A tryptophan on a beta strand offers its broad ring at the binding site of the target, large ribosomal subunit protein bL21m from Euteleostomi, a component of the mitochondrial ribosome. The binder is a 125-residue nanobody. Every structure and effect on binding described here is computed, and none is measured.

Target sequence: MGQYGRLFAVVHFASRQWKVTSEDLILIGNELDLACGERIRLEKVLLVGADNFTLLGKPLLRKDLVRVEATVIEKTESWPRIIMRFRKRRNFKKKRIVTTPQTVLRINSIEIAPCLL

Starting nanobody: DVQLVESGGGLVQPGGSLRLSCAASGRTSSDYVDGWFRQAPGKEREFVVAILDERRTFDAVSLEGRFTISRDNAKNTVYLQINSLRPEDTAVYYCASLDLPGDYYLVSADGMDYWGQGTLVTVSS

In silico complex, binder last:
Amino acid sequence: MGQYGRLFAVVHFASRQWKVTSEDLILIGNELDLACGERIRLEKVLLVGADNFTLLGKPLLRKDLVRVEATVIEKTESWPRIIMRFRKRRNFKKKRIVTTPQTVLRINSIEIAPCLL
Amino acid sequence: DVQLVESGGGLVQPGGSLRLSCAASGRTSSDYVDGWFRQAPGKEREFVVAILDERRTFDAVSLEGRFTISRDNAKNTVYLQINSLRPEDTAVYYCASLDLPGDYYLVSADGMDYWGQGTLVTVSS
Repeated sequence: MGQYGRLFAVVHFASRQWKVTSEDLILIGNELDLACGERIRLEKVLLVGADNFTLLGKPLLRKDLVRVEATVIEKTESWPRIIMRFRKRRNFKKKRIVTTPQTVLRINSIEIAPCLL
Repeated sequence: DVQLVESGGGLVQPGGSLRLSCAASGRTSSDYVDGWFRQAPGKEREFVVAILDERRTFDAVSLEGRFTISRDNAKNTVYLQINSLRPEDTAVYYCASLDLPGDYYLVSADGMDYWGQGTLVTVSS
């Protein structure tokens, strides 16, 4: 891995594609069925590459060729947002504080066989 | 239009400390994820640290906790405190921001919306 420079990967996860490298953060405005602190493997890897090469899947790379690992580092609520509504009557104001569940993942590593050793 | 201007770079001895500032302008009261990235000569821009809000900061684990982000919303300024500087920390440091328009976003070199011009930090023995 160090001899090829920094790797990137395109993964399919949570119904979206993400171009990631190590230490990137993915924020998803849903509660996923994953525990905080859980380490997971992003199994659906479309491609992996570095400065000098790109390995493309057909459409996915084999699991024994590439490993993308992530950690669920936080499960929380989104930024509170204030939605103000004004009614015709001057003396009525309605504030709403809106939050949604959020899951934050950190990409730990991207590794390619045989360089996994 | 959002503009980010970094300052505070310079020459520092190994083991020293440095504080970088990022002045933001053109931002309203919208929510932003702010972060710091760096790029050493001949290398890709890499994530250093981000602040999602005043309670949630995340740093690159490989940097061993030596980098701390903070933000002063009243001054519209983002800070990076760098401690225990090493020669390998020599890089151009970039302030970056991500406007939070939805529920899915990426804090990465490819996912940020706005970038500063960068400030050079040189650590020499």

Numbering runs sequentially along each chain, without an antibody scheme. In the starting model, the nanobody's CDR3 runs along the target from Leu25 to Gly29, pairing backbone to backbone, and also reaches the tryptophan, Trp18. CDR2 lies near target Glu74 and Trp79, while the framework meets target Glu23 and Arg6. Each variant is built on and compared with the template, the best design up to that point.

## Proline at 107

With proline in place of Val107, the binder is predicted to underperform the template by far. This CDR3 valine rests against target Leu25, and their backbones are hydrogen bonded. The variant has no reliable docked position. Proline lacks an amide hydrogen and restricts the backbone, so it plausibly disrupts the strand pairing.

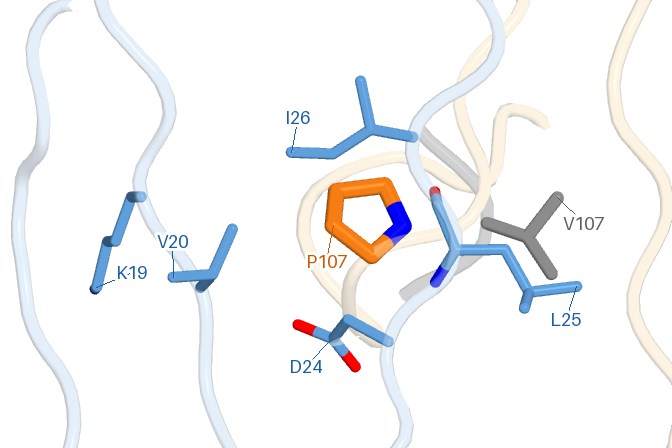
Proline (orange) in place of Val107 (gray), laid onto the earlier pose, with target residues in blue, including Asp24, Leu25 and Ile26. Dashes in these pictures mark polar contacts in a single prediction; a bond that most other predictions lack is treated as absent in the text.

## Leucine at 107

Given leucine in place of Val107, the binder will likely bind the target much worse. Leucine can make the same backbone hydrogen bond to target Leu25 and is also hydrophobic, yet the model cannot place this variant with confidence. The position may need valine's compact, beta-branched shape, which suits an extended strand.

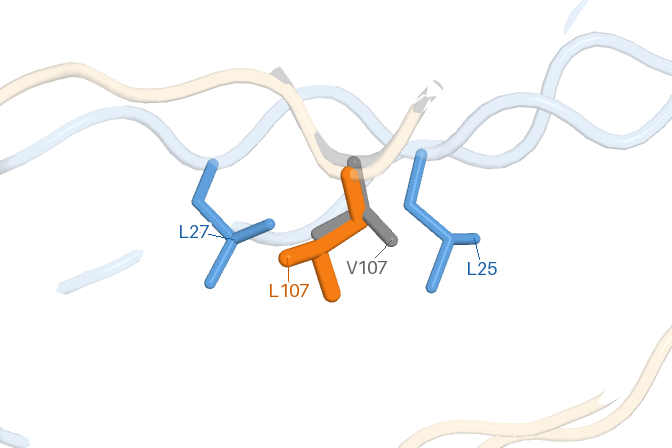
Leucine in place of Val107, with target Leu25 and Leu27.

## Arginine at 108

Arginine in place of Ser108 likely makes a far poorer binder than the template. The CDR3 serine sits against target Asp24. Although a positive charge might seem a good partner for that acid, no dependable complex emerges. There may be too little room for so long a side chain.

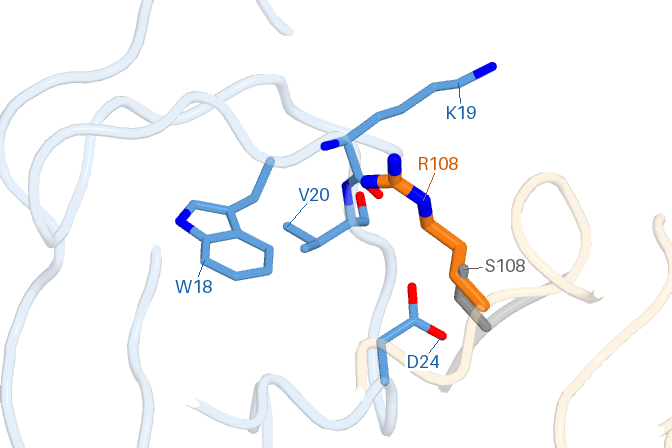
Arginine in place of Ser108, laid onto the earlier pose, with target Trp18, Lys19, Val20 and Asp24.

## Tyrosine at 52

Once tyrosine stands in place of Leu52, the binder is expected to grip the target far more loosely. This CDR2 leucine only grazes target Leu27, and the variant's placement is uncertain. A large, rigid ring may crowd the area where CDR3 also meets Leu27.

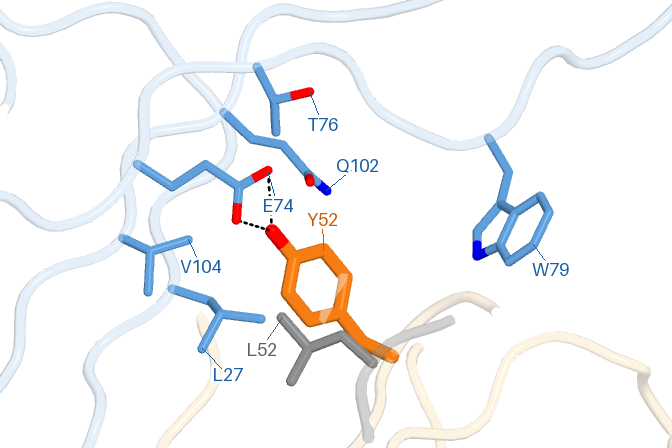
Tyrosine in place of Leu52, with target residues including Leu27, Thr76 and Trp79.

## Methionine at 105

The calculations indicate that methionine in place of Tyr105 favors complex formation. Like the tyrosine, this CDR3 methionine lies against target Leu27 and shares a backbone hydrogen bond with it. Elsewhere, binder Arg56 loses touch with target Thr76. These contacts do not explain the gain, though a flexible, nonpolar chain may fit Leu27 more comfortably than a ring does. The variant becomes the template.

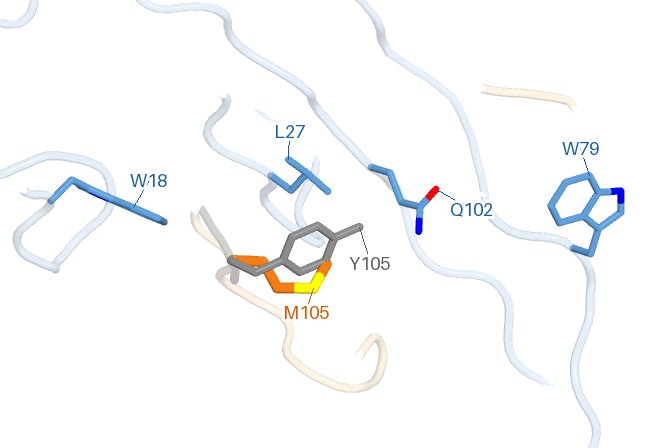
Methionine in place of Tyr105, with target Trp18, Leu27, Trp79 and Gln102.

## Lysine at 103 and serine at 110

With lysine in place of Asp103 and serine in place of Asp110, both in CDR3, predicted affinity improves over the template. Lys103 keeps the backbone hydrogen bond to target Gly29, settles against that residue and hydrogen bonds to target Asn30, while binder Tyr104 loses its bond to Asn30. Ser110 trades the aspartate's salt bridge with target Lys19 for a hydrogen bond to that lysine's backbone.

The salt bridge therefore appears dispensable, but neither change can be credited separately. Both are carried forward in the template.

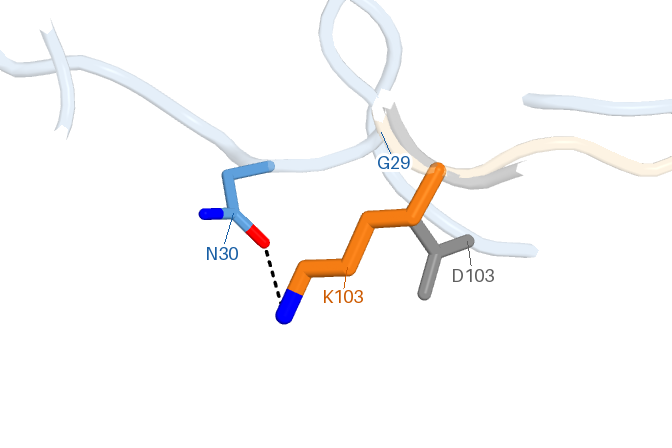
Lysine in place of Asp103, with target Gly29 and Asn30.

## Leucine at 58 and glycine at 106

With leucine in place of Phe58 and glycine in place of Leu106, the binder is computed to fall far short of the template. Phe58 in CDR2 covers target Leu25, Ile73 and Glu74, and Leu106 in CDR3 leans on target Trp18. The variant finds no convincing position on the target. Both changes remove nonpolar surface, and either or both could be responsible.

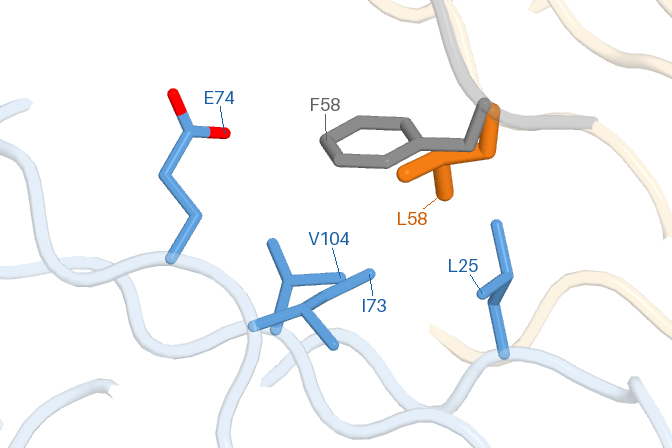
Leucine in place of Phe58, laid onto the earlier pose, with target Leu25, Ile73, Glu74 and Val104.

## Glycine at 108

If the binder has glycine in place of Ser108, it will likely bind the target better. Serine presses against target Asp24, whereas glycine only brushes it. Nearby, binder Ser110 now rests against target Lys19 and no longer hydrogen bonds to its backbone. Together with the arginine result, this suggests a tight spot where less bulk or more backbone freedom helps the loop settle. Gly108 joins the template.

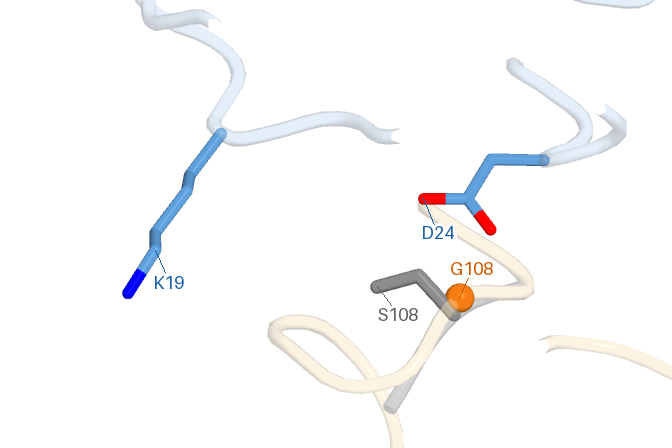
Glycine in place of Ser108, with target Lys19 and Asp24.

## Isoleucine at 106

Isoleucine in place of Leu106 likely gives a poorer binder than the template. Leucine here reaches both Trp18 and Val20 of the target, while isoleucine reaches only Trp18. Binder Ser110 regains its hydrogen bond to the backbone of target Lys19, without making up the difference. The two isomers are equal in size, so leucine's branch, farther from the backbone, probably fills this patch better.

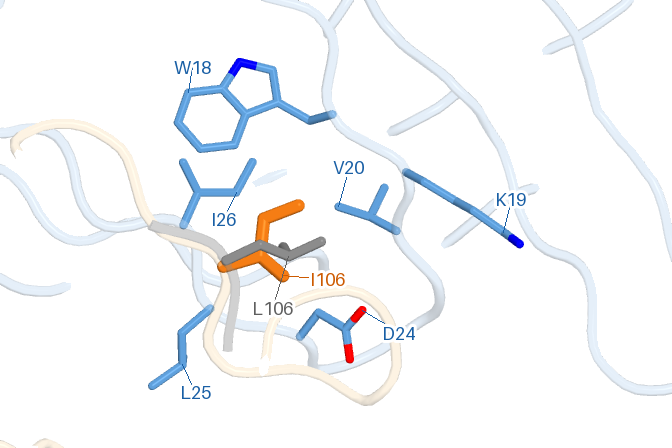
Isoleucine in place of Leu106, with target residues including Trp18 and Val20.

## Isoleucine at 54

Once isoleucine is in place of Glu54, the binder is expected to hold the target about as tightly as the template does. Neither residue makes lasting contact with the target from this CDR2 position, which probably explains why exchanging a charge for a hydrophobic group matters so little. The template keeps Glu54.

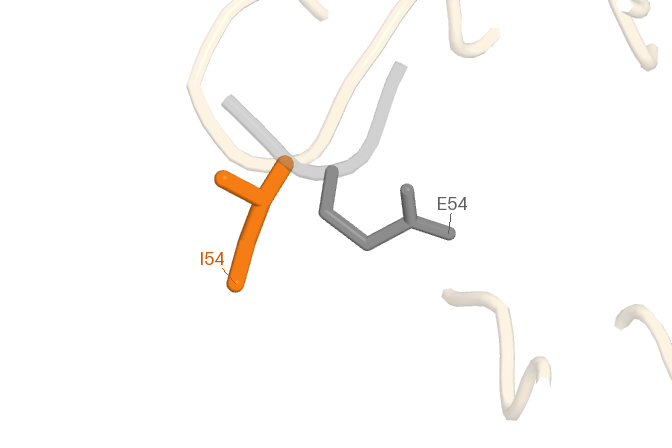
Isoleucine in place of Glu54, with no target residue near enough to be drawn.

## Asparagine at 107

The calculations indicate that asparagine in place of Val107 strongly disfavors complex formation. In the current template, the valine pairs with the backbone of target Leu25 and touches both Leu25 and Leu27. The variant yields no trustworthy pose. A polar amide is a poor match for those leucines, and asparagine, like proline and leucine, lacks the beta branch that this position seems to prefer.

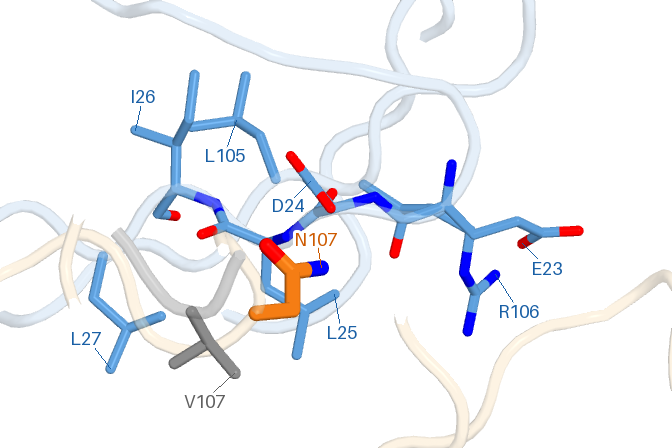
Asparagine in place of Val107, laid onto the earlier pose, with target residues including Leu25, Ile26 and Leu27.

## Asparagine at 53

With asparagine in place of Asp53, predicted affinity stays about the same. The CDR2 aspartate lies against target Trp79, and the asparagine has no consistent partner on the target. Neither that contact nor the negative charge seems to contribute much. The template is unchanged.

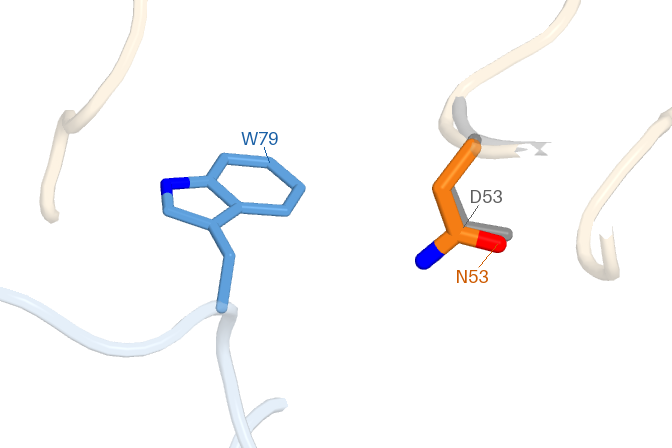
Asparagine in place of Asp53, with target Trp79.

## Arginine at 103

With arginine in place of Lys103, the binder is predicted to perform like the template. Arginine keeps the backbone hydrogen bond to target Gly29 but does not nestle against it as lysine does. The backbone link may matter more than which long, basic side chain sits here. Lys103 stays.

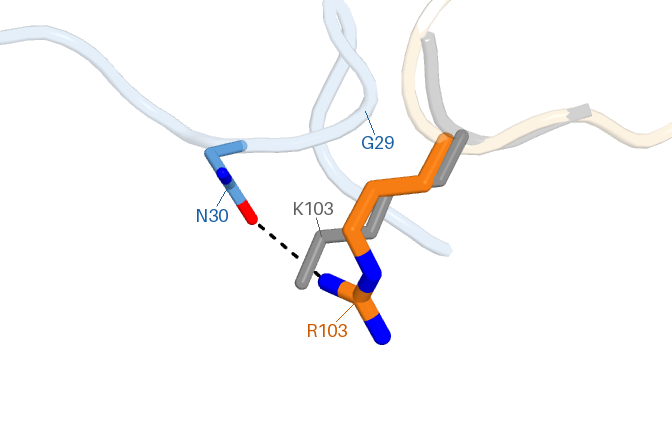
Arginine in place of Lys103, with target Gly29 and Asn30.

## Phenylalanine at 104

Given phenylalanine in place of Tyr104, the binder will likely bind the target about equally well. Both rings lie against target Arg16, Trp18 and Ile28 from this CDR3 position. The hydroxyl appears unnecessary, which fits the earlier loss of the tyrosine's hydrogen bond to target Asn30. The template retains Tyr104.

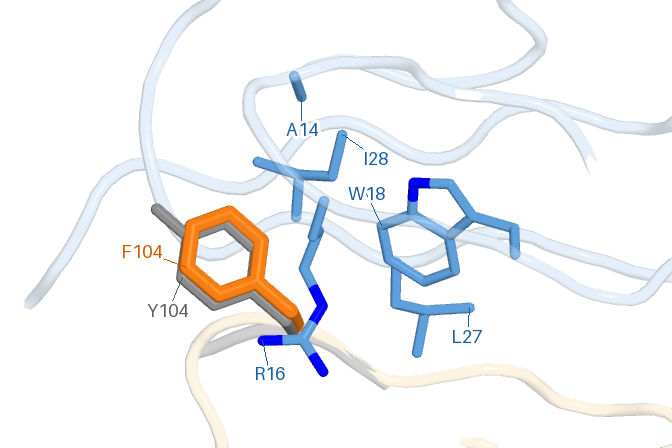
Phenylalanine in place of Tyr104, with target residues including Arg16, Trp18 and Ile28.

## Tyrosines at 52 and 106

Tyrosine in place of Leu52, together with tyrosine in place of Leu106, likely makes a much poorer binder than the template. Leu52 now rests on target Leu27, and Leu106 on target Trp18 and Val20. With both rings present, the model settles on no credible arrangement. Tyrosine at 52 alone was already very costly in the starting design, so this variant says little about tyrosine at 106.

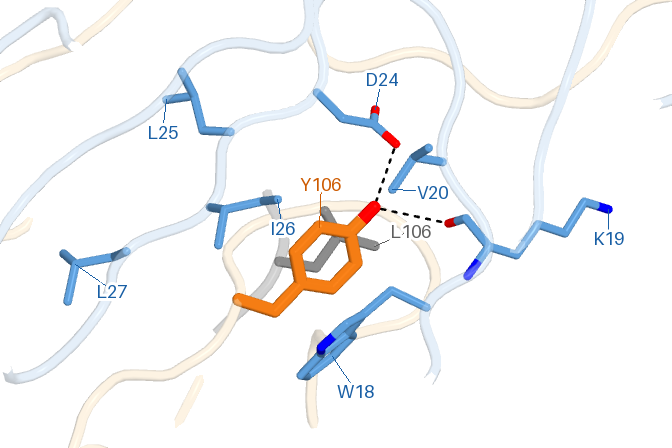
Tyrosine in place of Leu106, with target residues including Trp18, Val20 and Leu27.

## Threonine at 104

Once threonine is in place of Tyr104, the binder is expected to grip the target more loosely than the template does. Threonine keeps contact with target Trp18 and picks up Ala14, but gives up Arg16 and Ile28. Binder Lys103 also loses its backbone hydrogen bond to target Gly29. Since phenylalanine is tolerated, an aromatic ring probably serves both to span this patch and to steady the neighboring backbone.

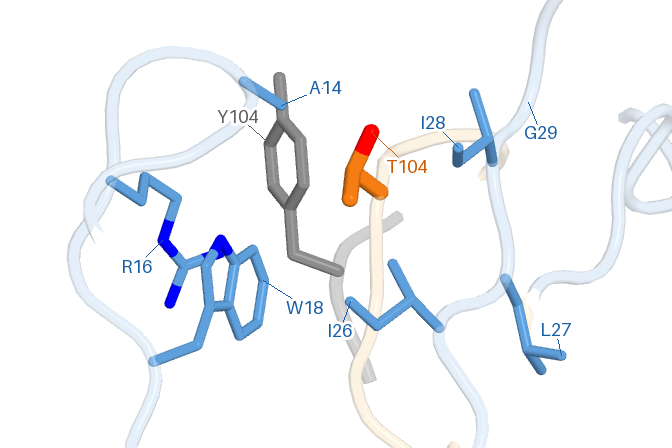
Threonine in place of Tyr104, with target residues including Ala14, Arg16, Trp18 and Ile28.

## What the predictions favor

The best design carries Lys103, Met105, Gly108 and Ser110, all in CDR3. Its interface is modelled with confidence, and it is predicted to bind far better than the starting nanobody.

Final nanobody: DVQLVESGGGLVQPGGSLRLSCAASGRTSSDYVDGWFRQAPGKEREFVVAILDERRTFDAVSLEGRFTISRDNAKNTVYLQINSLRPEDTAVYYCASLDLPGKYMLVGASGMDYWGQGTLVTVSS

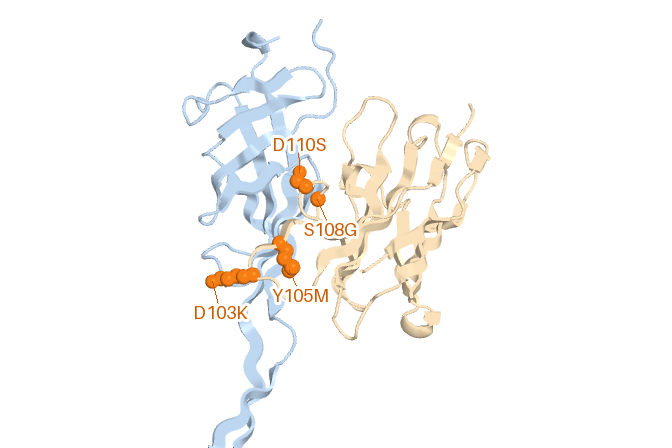
The whole final complex, with the target in pale blue, the binder in pale orange and the side chains that differ from the start as orange spheres.

The predictions favor a CDR3 whose backbone pairs with target Leu25, Leu27 and Gly29 through binder positions 107, 105 and 103. Along that stretch they prefer valine at 107 and methionine over tyrosine at 105. Target Trp18 is best met by an aromatic ring at 104, which also spans Arg16 and Ile28, and by leucine at 106, which also reaches Val20. Glycine suits 108, beside target Asp24. Lysine or arginine serves at 103, and serine at 110 is supported only in combination with the change at 103.

In CDR2, the favored design keeps Leu52 against target Leu27 and Phe58 against target Leu25, Ile73 and Glu74, while positions 53 and 54 tolerate the changes tried. The framework contacts with target Glu23 and Arg6 persist but are untested. The predictions argue against proline, leucine or asparagine at 107, arginine at 108, tyrosine at 52, isoleucine at 106, threonine at 104, and shrinking 58 and 106 together.